# Substitutions in a Minibinder Designed Against RuvC

The target was the crossover junction endodeoxyribonuclease RuvC from Bacteria candidate phyla.

Target sequence: MVILGIDPGTATTGYGVVETTPKLTWAAHGTIDTPKNKPAKDRLLLLEQGLRQLFKKYRPDLLCVERLYFFKNAKTALPVSEAKGVVLLVAAHTNVSLREFTPLQAKMAVTGYGKAQKIQVQRMVQQILGLTALPRPDDAADALALAIAGSVLTRSGK

Starting binder sequence: NDEDDTPEEREEKKLQAFLLYNLIMITAQNPDPKNYKKLMKYFKERLRKTVKKMSRKSLEEVFDEEQLEFALSLL

In silico complex, binder last:
């Protein structure tokens, strides 16, 4: 099973890819970046194109994203929501199964501890996947954490 | 014993126990010598602490018979 984790953003969207069989294995991580000097509609189109390339390359069975909640800064909530909308649309067109996680759920699934700091989550991602260095940039590491959470939460044995 | 917990606290402990068990199983399937012993020790100790704070009823809501036997063996 191939799991794609996505950390949406208009300027930068993080992605992480893991395979669950025969064992949990890193496949890829990175970002889809869009130029800040372009209108939002053009950046969202570039995001869609990047996502379609990821789906074509990795053919994920499961897409994992963070569930959006109210932000302290309303200025960031709308762009993140717009980017997530593009992710959902591409998933719908490809008929990929979707799972959403709260930040608490993602932290618990990776570390076994809901109050883990961001760096602790990233170090656990590195250790679980056997990476030689902390995954970079932060958005890609967060997306890998979501992909791992998908693996952990979807294991049989409920 | 979780009898004094709020319903939210009980559900959080159940989720934590479920996830820790699955992390142990994932770690066991990927025995990377570099990290295996450290991760297994860490996840088992955290599961032990969580199970110690849970009632038998709550544990039975999370684990089937084989999983429950494993979790209790950590105590």
């Amino acid at each position: 099973m191939v799991i794609l984790g996505i950390d949406p953003g208009t300027a930068t969207t993080g992605y992480g890819v893991v395979e669950t069989t025969p064992k949990l294995t890193w496949a890829a991580h990175g970002t889809i970046d869009t130029p800040k000097n372009k209108p939002a509609k053009d950046r969202l189109l570039l995001l869609e194109q990047g996502l379609r390339q990821l789906f074509k390359k990795y053919r994920p069975d499961l897409l994992c994203v963070e569930r959006l909640y109210f932000f302290k800064n309303a200025k960031t909530a709308l762009p993140v929501s717009e980017a997530k909308g593009v992710v959902l649309l591409v998933a719908a067109h490809t008929n990929v199964s979707l799972r959403e996680f709260t930040p608490l759920q993602a932290k618990m699934a990776v570390t076994g501890y809901g109050k883990a700091q961001k760096i602790q989550v990233q170090r656990m991602v590195q250790q679980i996947l056997g990476l030689t260095a902390l995954p970079r940039p932060d958005d890609a590491a967060d997306a890998l954490a979501l992909a791992i959470a998908g693996s952990v939460l979807t294991r049989s044995g409920k | 014993n979780d009898e004094d917990d709020t319903p939210e606290e009980r559900e959080e402990k159940k989720l934590q126990a479920f996830l820790l068990y699955n992390l142990i199983m994932i770690t066991a399937q990927n025995p990377d010598p570099k990290n295996y012993k450290k991760l297994m020790k860490y996840f088992k100790e955290r599961l032990r602490k969580t199970v110690k704070k849970m009632s038998r009823k709550s544990l039975e809501e999370v684990f089937d018979e084989e999983q429950l036997e494993f979790a209790l063996s950590l105590l």

All structures and binding effects described here were predicted by computation, and none was measured.

## 1. Q29E

The substitution Q29E, in helix 1 of the binder, greatly improved predicted binding over the starting design. The glutamine had formed a hydrogen bond with target R155, whereas the glutamate formed a salt bridge with it. Adding a complementary charge without changing side-chain length probably explained the gain, which came despite the loss of contact between binder F18 and target K158. This mutant became the template, the design on which further substitutions were made.

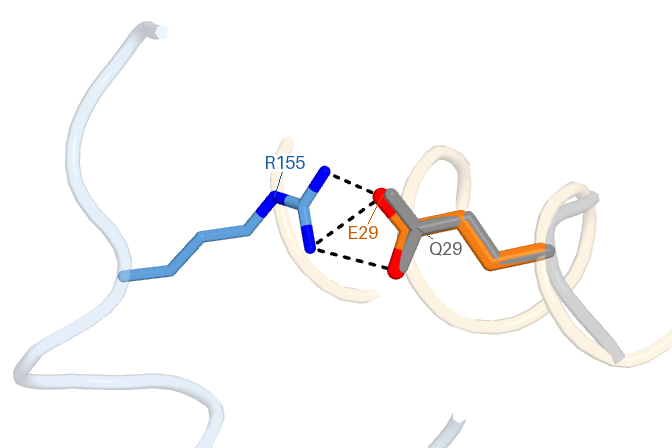
Q29E beside target R155, with the old side chain in gray, the new one in orange and the target in blue. The close-ups each come from a single predicted structure, whose polar contacts are dashed; the text counts only contacts that most of the models share.

## 2. N30M

Computed binding went down with N30M, in the loop after helix 1. The asparagine had rested against target K23 and hydrogen-bonded to the backbone of target L24. Methionine, which lacks the amide, lay against target I128 instead. Elsewhere, binder P31 met target K23 and binder L39 met target M124, while binder L19 parted from target V152. The new packing apparently did not compensate for what was lost, and the template was kept.

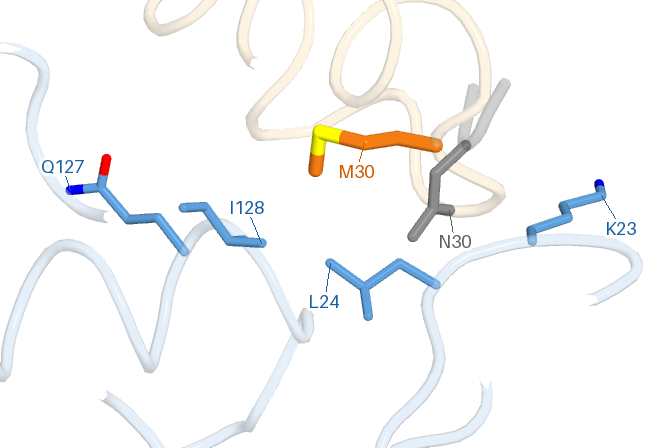
N30M with target K23, L24, Q127 and I128.

## 3. R46W

The helix 2 mutant R46W was a far poorer predicted binder than the template. The arginine had hydrogen-bonded to the backbone of target G112 and lain against target Y113. With tryptophan, the binder could not be placed reliably, so its new contacts were uncertain. A rigid ring may have been unable to follow this target loop as the flexible, polar arginine did.

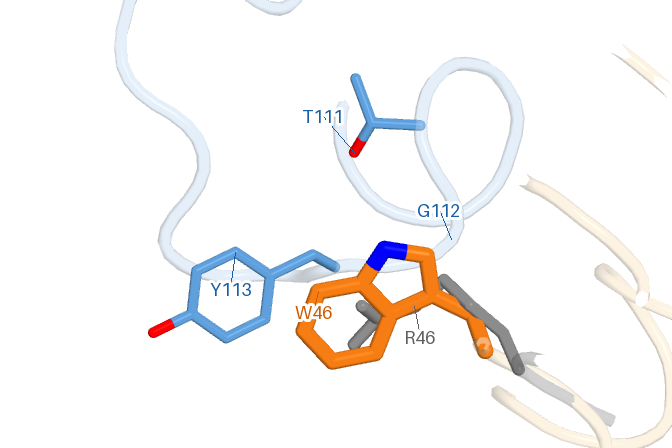
R46W beside target T111, G112 and Y113.

## 4. N35S

Predicted binding was reduced by N35S, in the binder loop leading to helix 2. The asparagine had both lain against target Q127 and hydrogen-bonded to its backbone, but the serine only grazed that residue. Although serine can form hydrogen bonds, it probably lacked the reach and geometry that the amide supplied here.

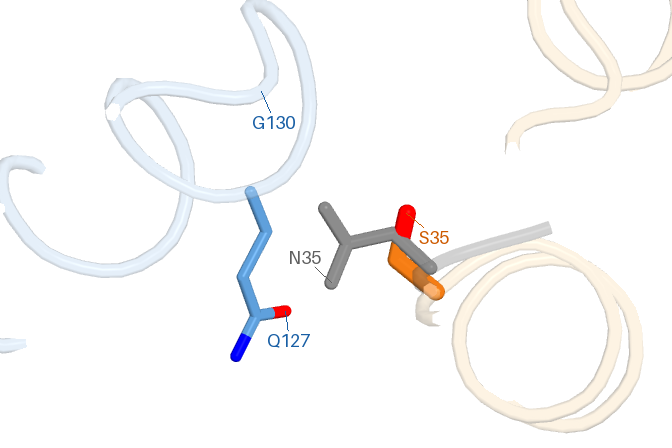
N35S with target Q127 and G130.

## 5. L39F

With L39F in helix 2, the design was much less likely to bind, by the model. The leucine had been seated against Q127 and I128 on a target helix, whereas the mutant had no dependable bound arrangement. One plausible reading was that this surface accommodated a branched aliphatic group but had no room for a broad, flat ring.

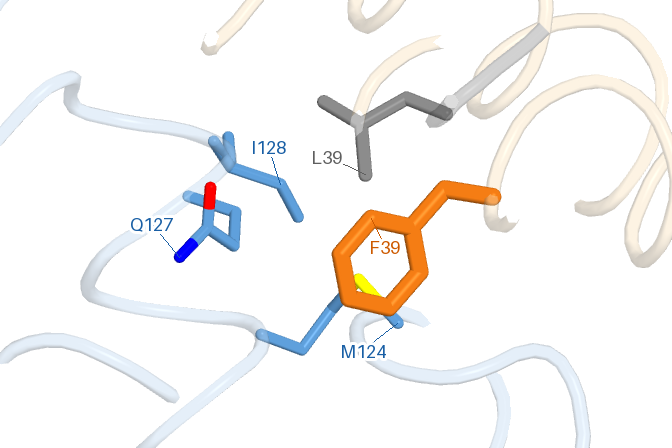
L39F near target M124, Q127 and I128.

## 6. I26E

I26E, in helix 1, underperformed the template in silico by a wide margin. The isoleucine had contacted target L24, V152 and R155, and with glutamate the binder's position became uncertain. Although target R155 offered a positive charge nearby, the other partners were hydrophobic, and stripping water from a carboxylate beside them was probably costly.

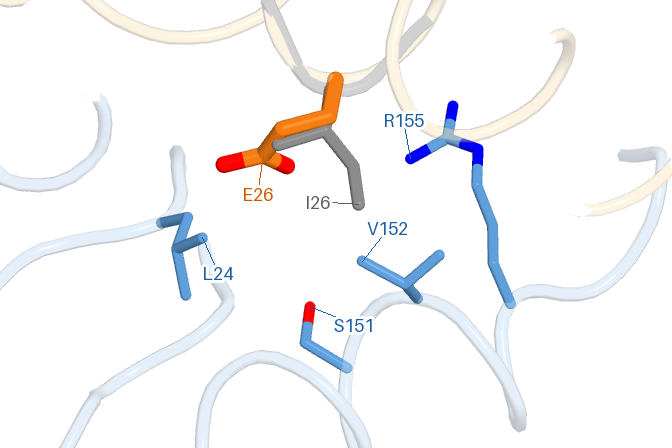
I26E laid onto the template's pose, with target L24, S151, V152 and R155.

## 7. N22D

Computed binding fell sharply with N22D, also in helix 1. The asparagine had hydrogen-bonded to the backbone of target V152 and touched target R155; no trustworthy complex emerged for the mutant. Aspartate has nearly the same shape but cannot ordinarily donate a hydrogen bond. If the partner was the backbone carbonyl, the substitution would have set a negative charge against an oxygen that needed a donor.

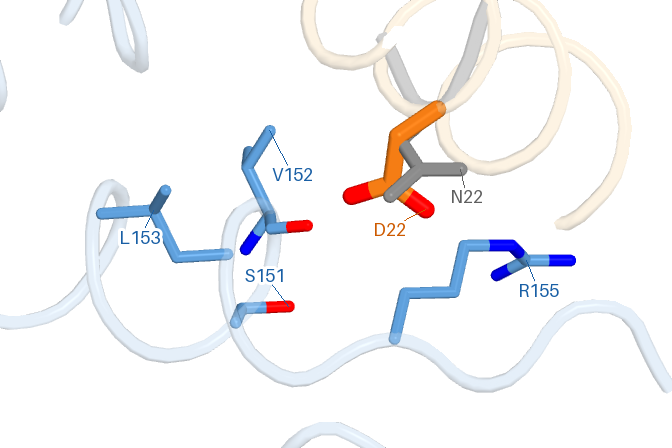
N22D superimposed on the template's pose, with target S151, V152, L153 and R155.

## 8. L20Y

The helix 1 substitution L20Y greatly reduced predicted binding. The leucine had lain against target G112, and the tyrosine mutant could not be positioned with confidence. Because glycine has no side chain, a residue touching it approaches the target backbone directly, which may have left too little space for the longer phenol group.

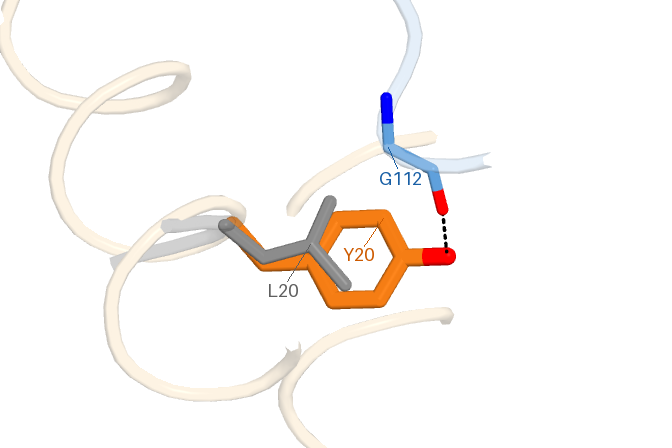
L20Y beside target G112.

## 9. L19A

L19A, in helix 1, far outperformed the template in silico. The leucine had contacted target M108, A109, V152 and L153, of which the alanine kept only M108. Its neighbours on the binder, however, gained contacts: L15 with target Q105, F18 with target L153, and N22 with target V152, in addition to its hydrogen bond. The smaller side chain may have let the helix settle more snugly against the target. Q29E+L19A became the new template.

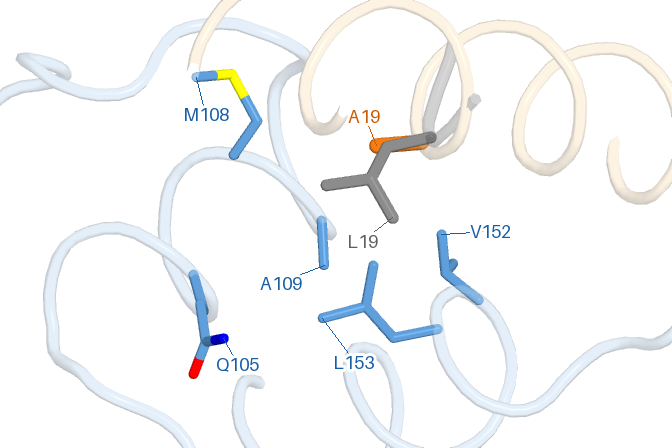
L19A with target Q105, M108, A109, V152 and L153.

## 10. R46F

Introducing R46F into helix 2 of the new template gave a much poorer predicted binder. Here the arginine had rested against target Y113, and replacing it left the complex without a reliable arrangement. Phenylalanine might in principle have stacked with that tyrosine, but it fared poorly, as tryptophan had. This suggested that the site favored the flexibility or polar tip of arginine over an aromatic ring.

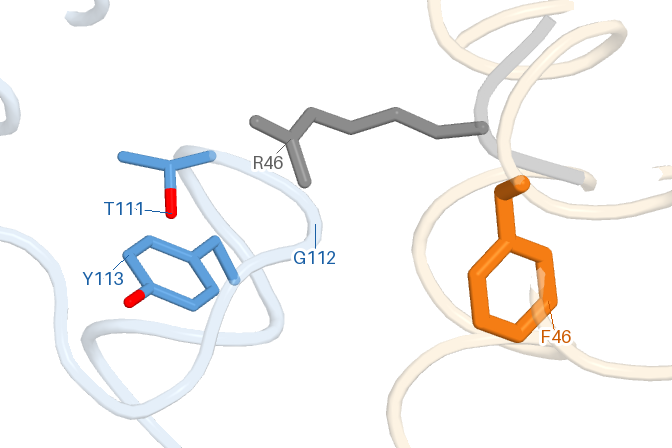
R46F laid onto the template's pose, with target T111, G112 and Y113.

## 11. D64T

Predicted binding was essentially unchanged by D64T, in a binder loop. The aspartate had only brushed target G157, and the threonine made similarly faint contact with target G157 and K158. At this fringe of the interface, removing a negative charge seemed to matter little. The substitution was not carried forward.

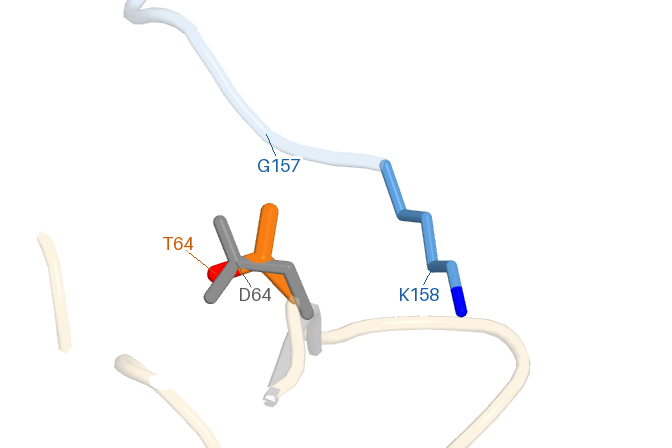
D64T near target G157 and K158.

## 12. F43A

The model rated F43A, in helix 2, far less likely to bind than the template. The phenylalanine had pressed against target M124, whereas the alanine made no consistent contact with the target and the binder adopted a different pose. Aromatic rings pair well with the polarizable side chain of methionine, and this one probably helped to hold helix 2 in place.

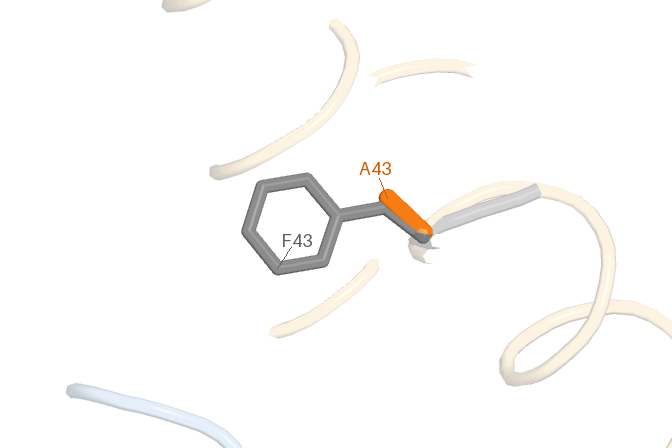
F43A, with the previous binder laid onto the new pose and no target residue close enough to be drawn.

## 13. Y42T

Y42T, also in helix 2, performed about as well as the template in silico. The tyrosine had hydrogen-bonded to the backbone of target T111 and touched target M124, while the threonine had no lasting target contact. Binder R46, however, gained a hydrogen bond to the backbone of target T111, which may have offset the loss. The template retained Y42.

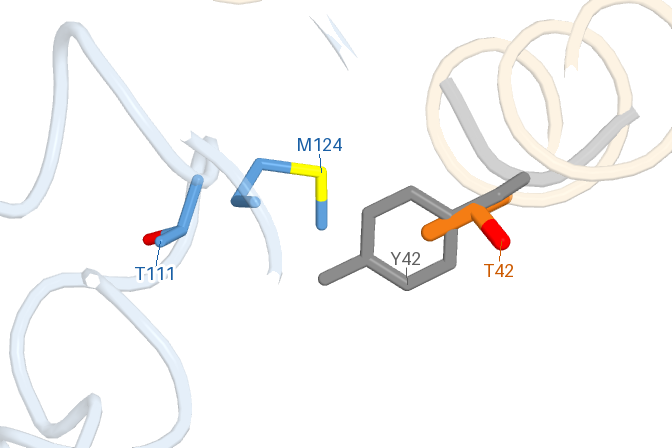
Y42T with target T111 and M124.

## 14. Q16M

Computed binding dropped steeply with Q16M in helix 1. The glutamine had lain along target M108 while hydrogen-bonding to the backbone of target G112. Methionine preserved the packing but not the hydrogen bond, and binder A19 also lost contact with target M108. Since the two side chains are similar in size, the amide was probably what secured this part of the helix.

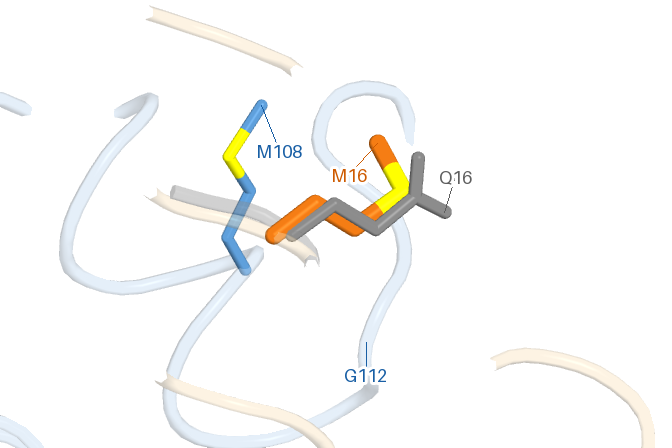
Q16M beside target M108 and G112.

## 15. N35L

The loop mutant N35L underperformed the template in silico. The asparagine's packing and backbone hydrogen bond with target Q127 gave way to glancing contacts with target Q127 and G130. Neither a small polar residue (serine) nor a nonpolar one of similar shape (leucine) had matched asparagine, which implied that both reach and hydrogen bonding mattered.

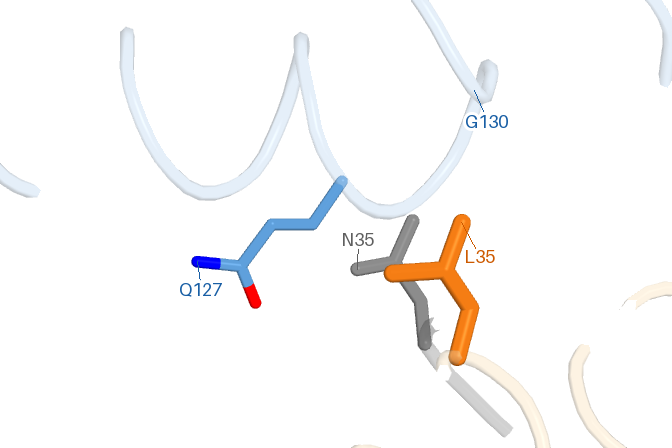
N35L near target Q127 and G130.

## 16. L15W

Predicted binding was greatly reduced by L15W in helix 1. The leucine had contacted target Q105 and M108. Tryptophan stayed against target Q105 and reached target L153, but lost target M108. The bulky indole probably could not occupy the leucine's place, and its new contact appeared to be a poor replacement.

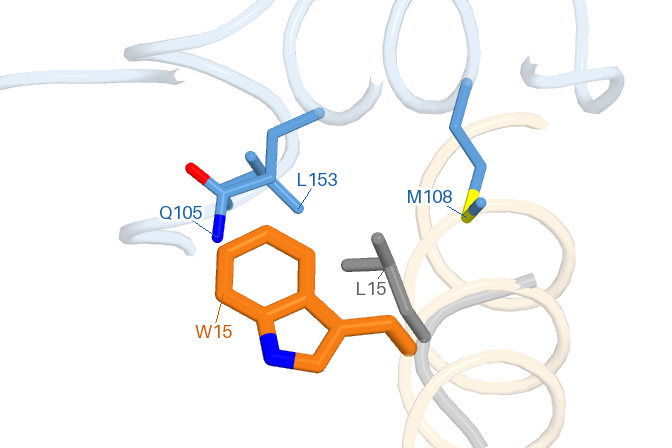
L15W with target Q105, M108 and L153.

## 17. L15Y

At the same position, L15Y gave a poorer predicted binder than the template, though the decline was smaller than with tryptophan. Tyrosine retained the leucine's contacts with target Q105 and M108 and added target L153, so the contacts alone did not explain the result. The ring's shape or its polar hydroxyl may have suited the site less well.

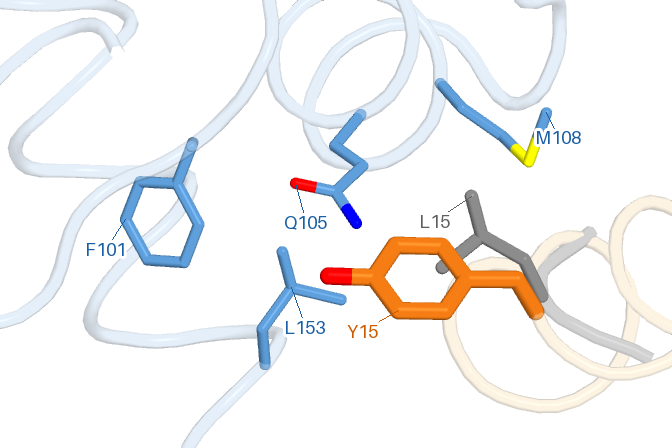
L15Y with target F101, Q105, M108 and L153.

## 18. L15K

L15K made the design much less likely to bind, by the model. Lysine only skimmed target Q105 and M108, against which the leucine had been seated, and binder E12 lost its contact with target M108. Together with the aromatic mutants, this suggested that the position favored a compact, uncharged aliphatic side chain.

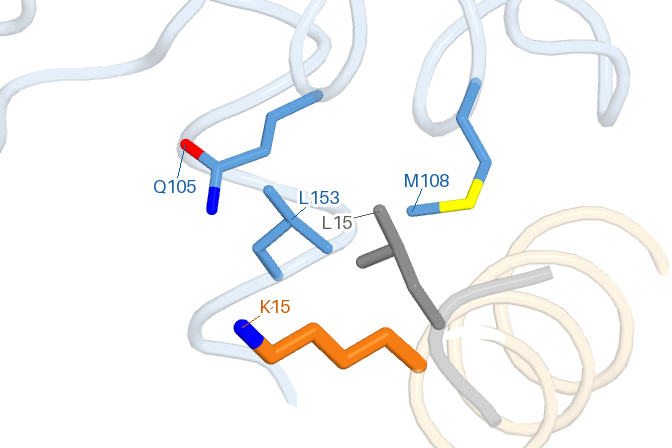
L15K beside target Q105, M108 and L153.

## 19. E12K

Computed binding went down with the charge reversal E12K in helix 1. The glutamate had rested against target L104 and M108, which the lysine scarcely contacted. No salt bridge with the target was lost, so the decline may have reflected looser packing or an altered charge balance along the binder helix. The template was kept.

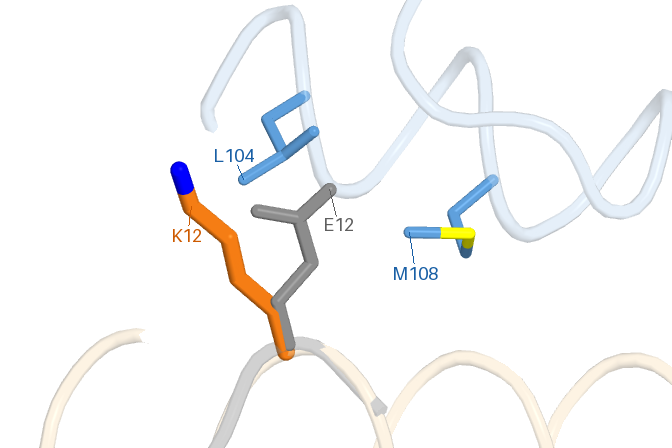
E12K near target L104 and M108.

## The resulting design

The best predicted binder in the series was Q29E+L19A, which far outperformed the starting design in silico and had a confidently modelled interface.

Final binder sequence: NDEDDTPEEREEKKLQAFALYNLIMITAENPDPKNYKKLMKYFKERLRKTVKKMSRKSLEEVFDEEQLEFALSLL

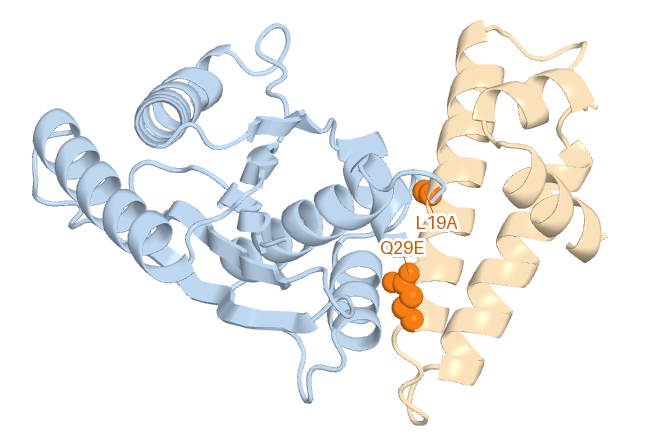
The whole final complex, with the target in pale blue, the binder in pale orange and the side chains that differ from the start as orange spheres.

## What the predictions favored against RuvC

Helix 1 of the binder carried most of the modelled interface. Along it, the predictions favored aliphatic side chains of the appropriate size: L15 against target Q105 and M108, L20 against target G112, and I26 against target L24 and V152. At binder position 19, alanine was much preferred to leucine, apparently because it let its neighbours engage. Binder F18 and L23 added hydrophobic contacts but were not varied. On helix 2, the model favored L39 against target Q127, the aromatic F43 against target M124, and the long, flexible R46 beside target Y113.

Polar preferences were equally specific. Neutral amides were favored at binder Q16, N22 and N35, which hydrogen-bonded to the target backbone at G112, V152 and Q127, respectively, and at binder N30, which bonded to target K23 in the final complex. A negative charge was favored at binder position 29, where it paired with target R155, and glutamate was preferred to lysine at position 12. Binder positions 42 and 64 both tolerated threonine.

The predictions argued against aromatic rings at binder positions 15, 20, 39 and 46, lysine at 12 and 15, removal of the ring at 43, and loss of the amides at 16, 30 and 35. They also disfavored acids at binder positions 22 and 26, despite the nearness of target R155. Overall, they favored a closely fitting helical face, with amides directed at the target backbone and a glutamate placed where it could reach that arginine without displacing a hydrophobic contact or a backbone hydrogen bond.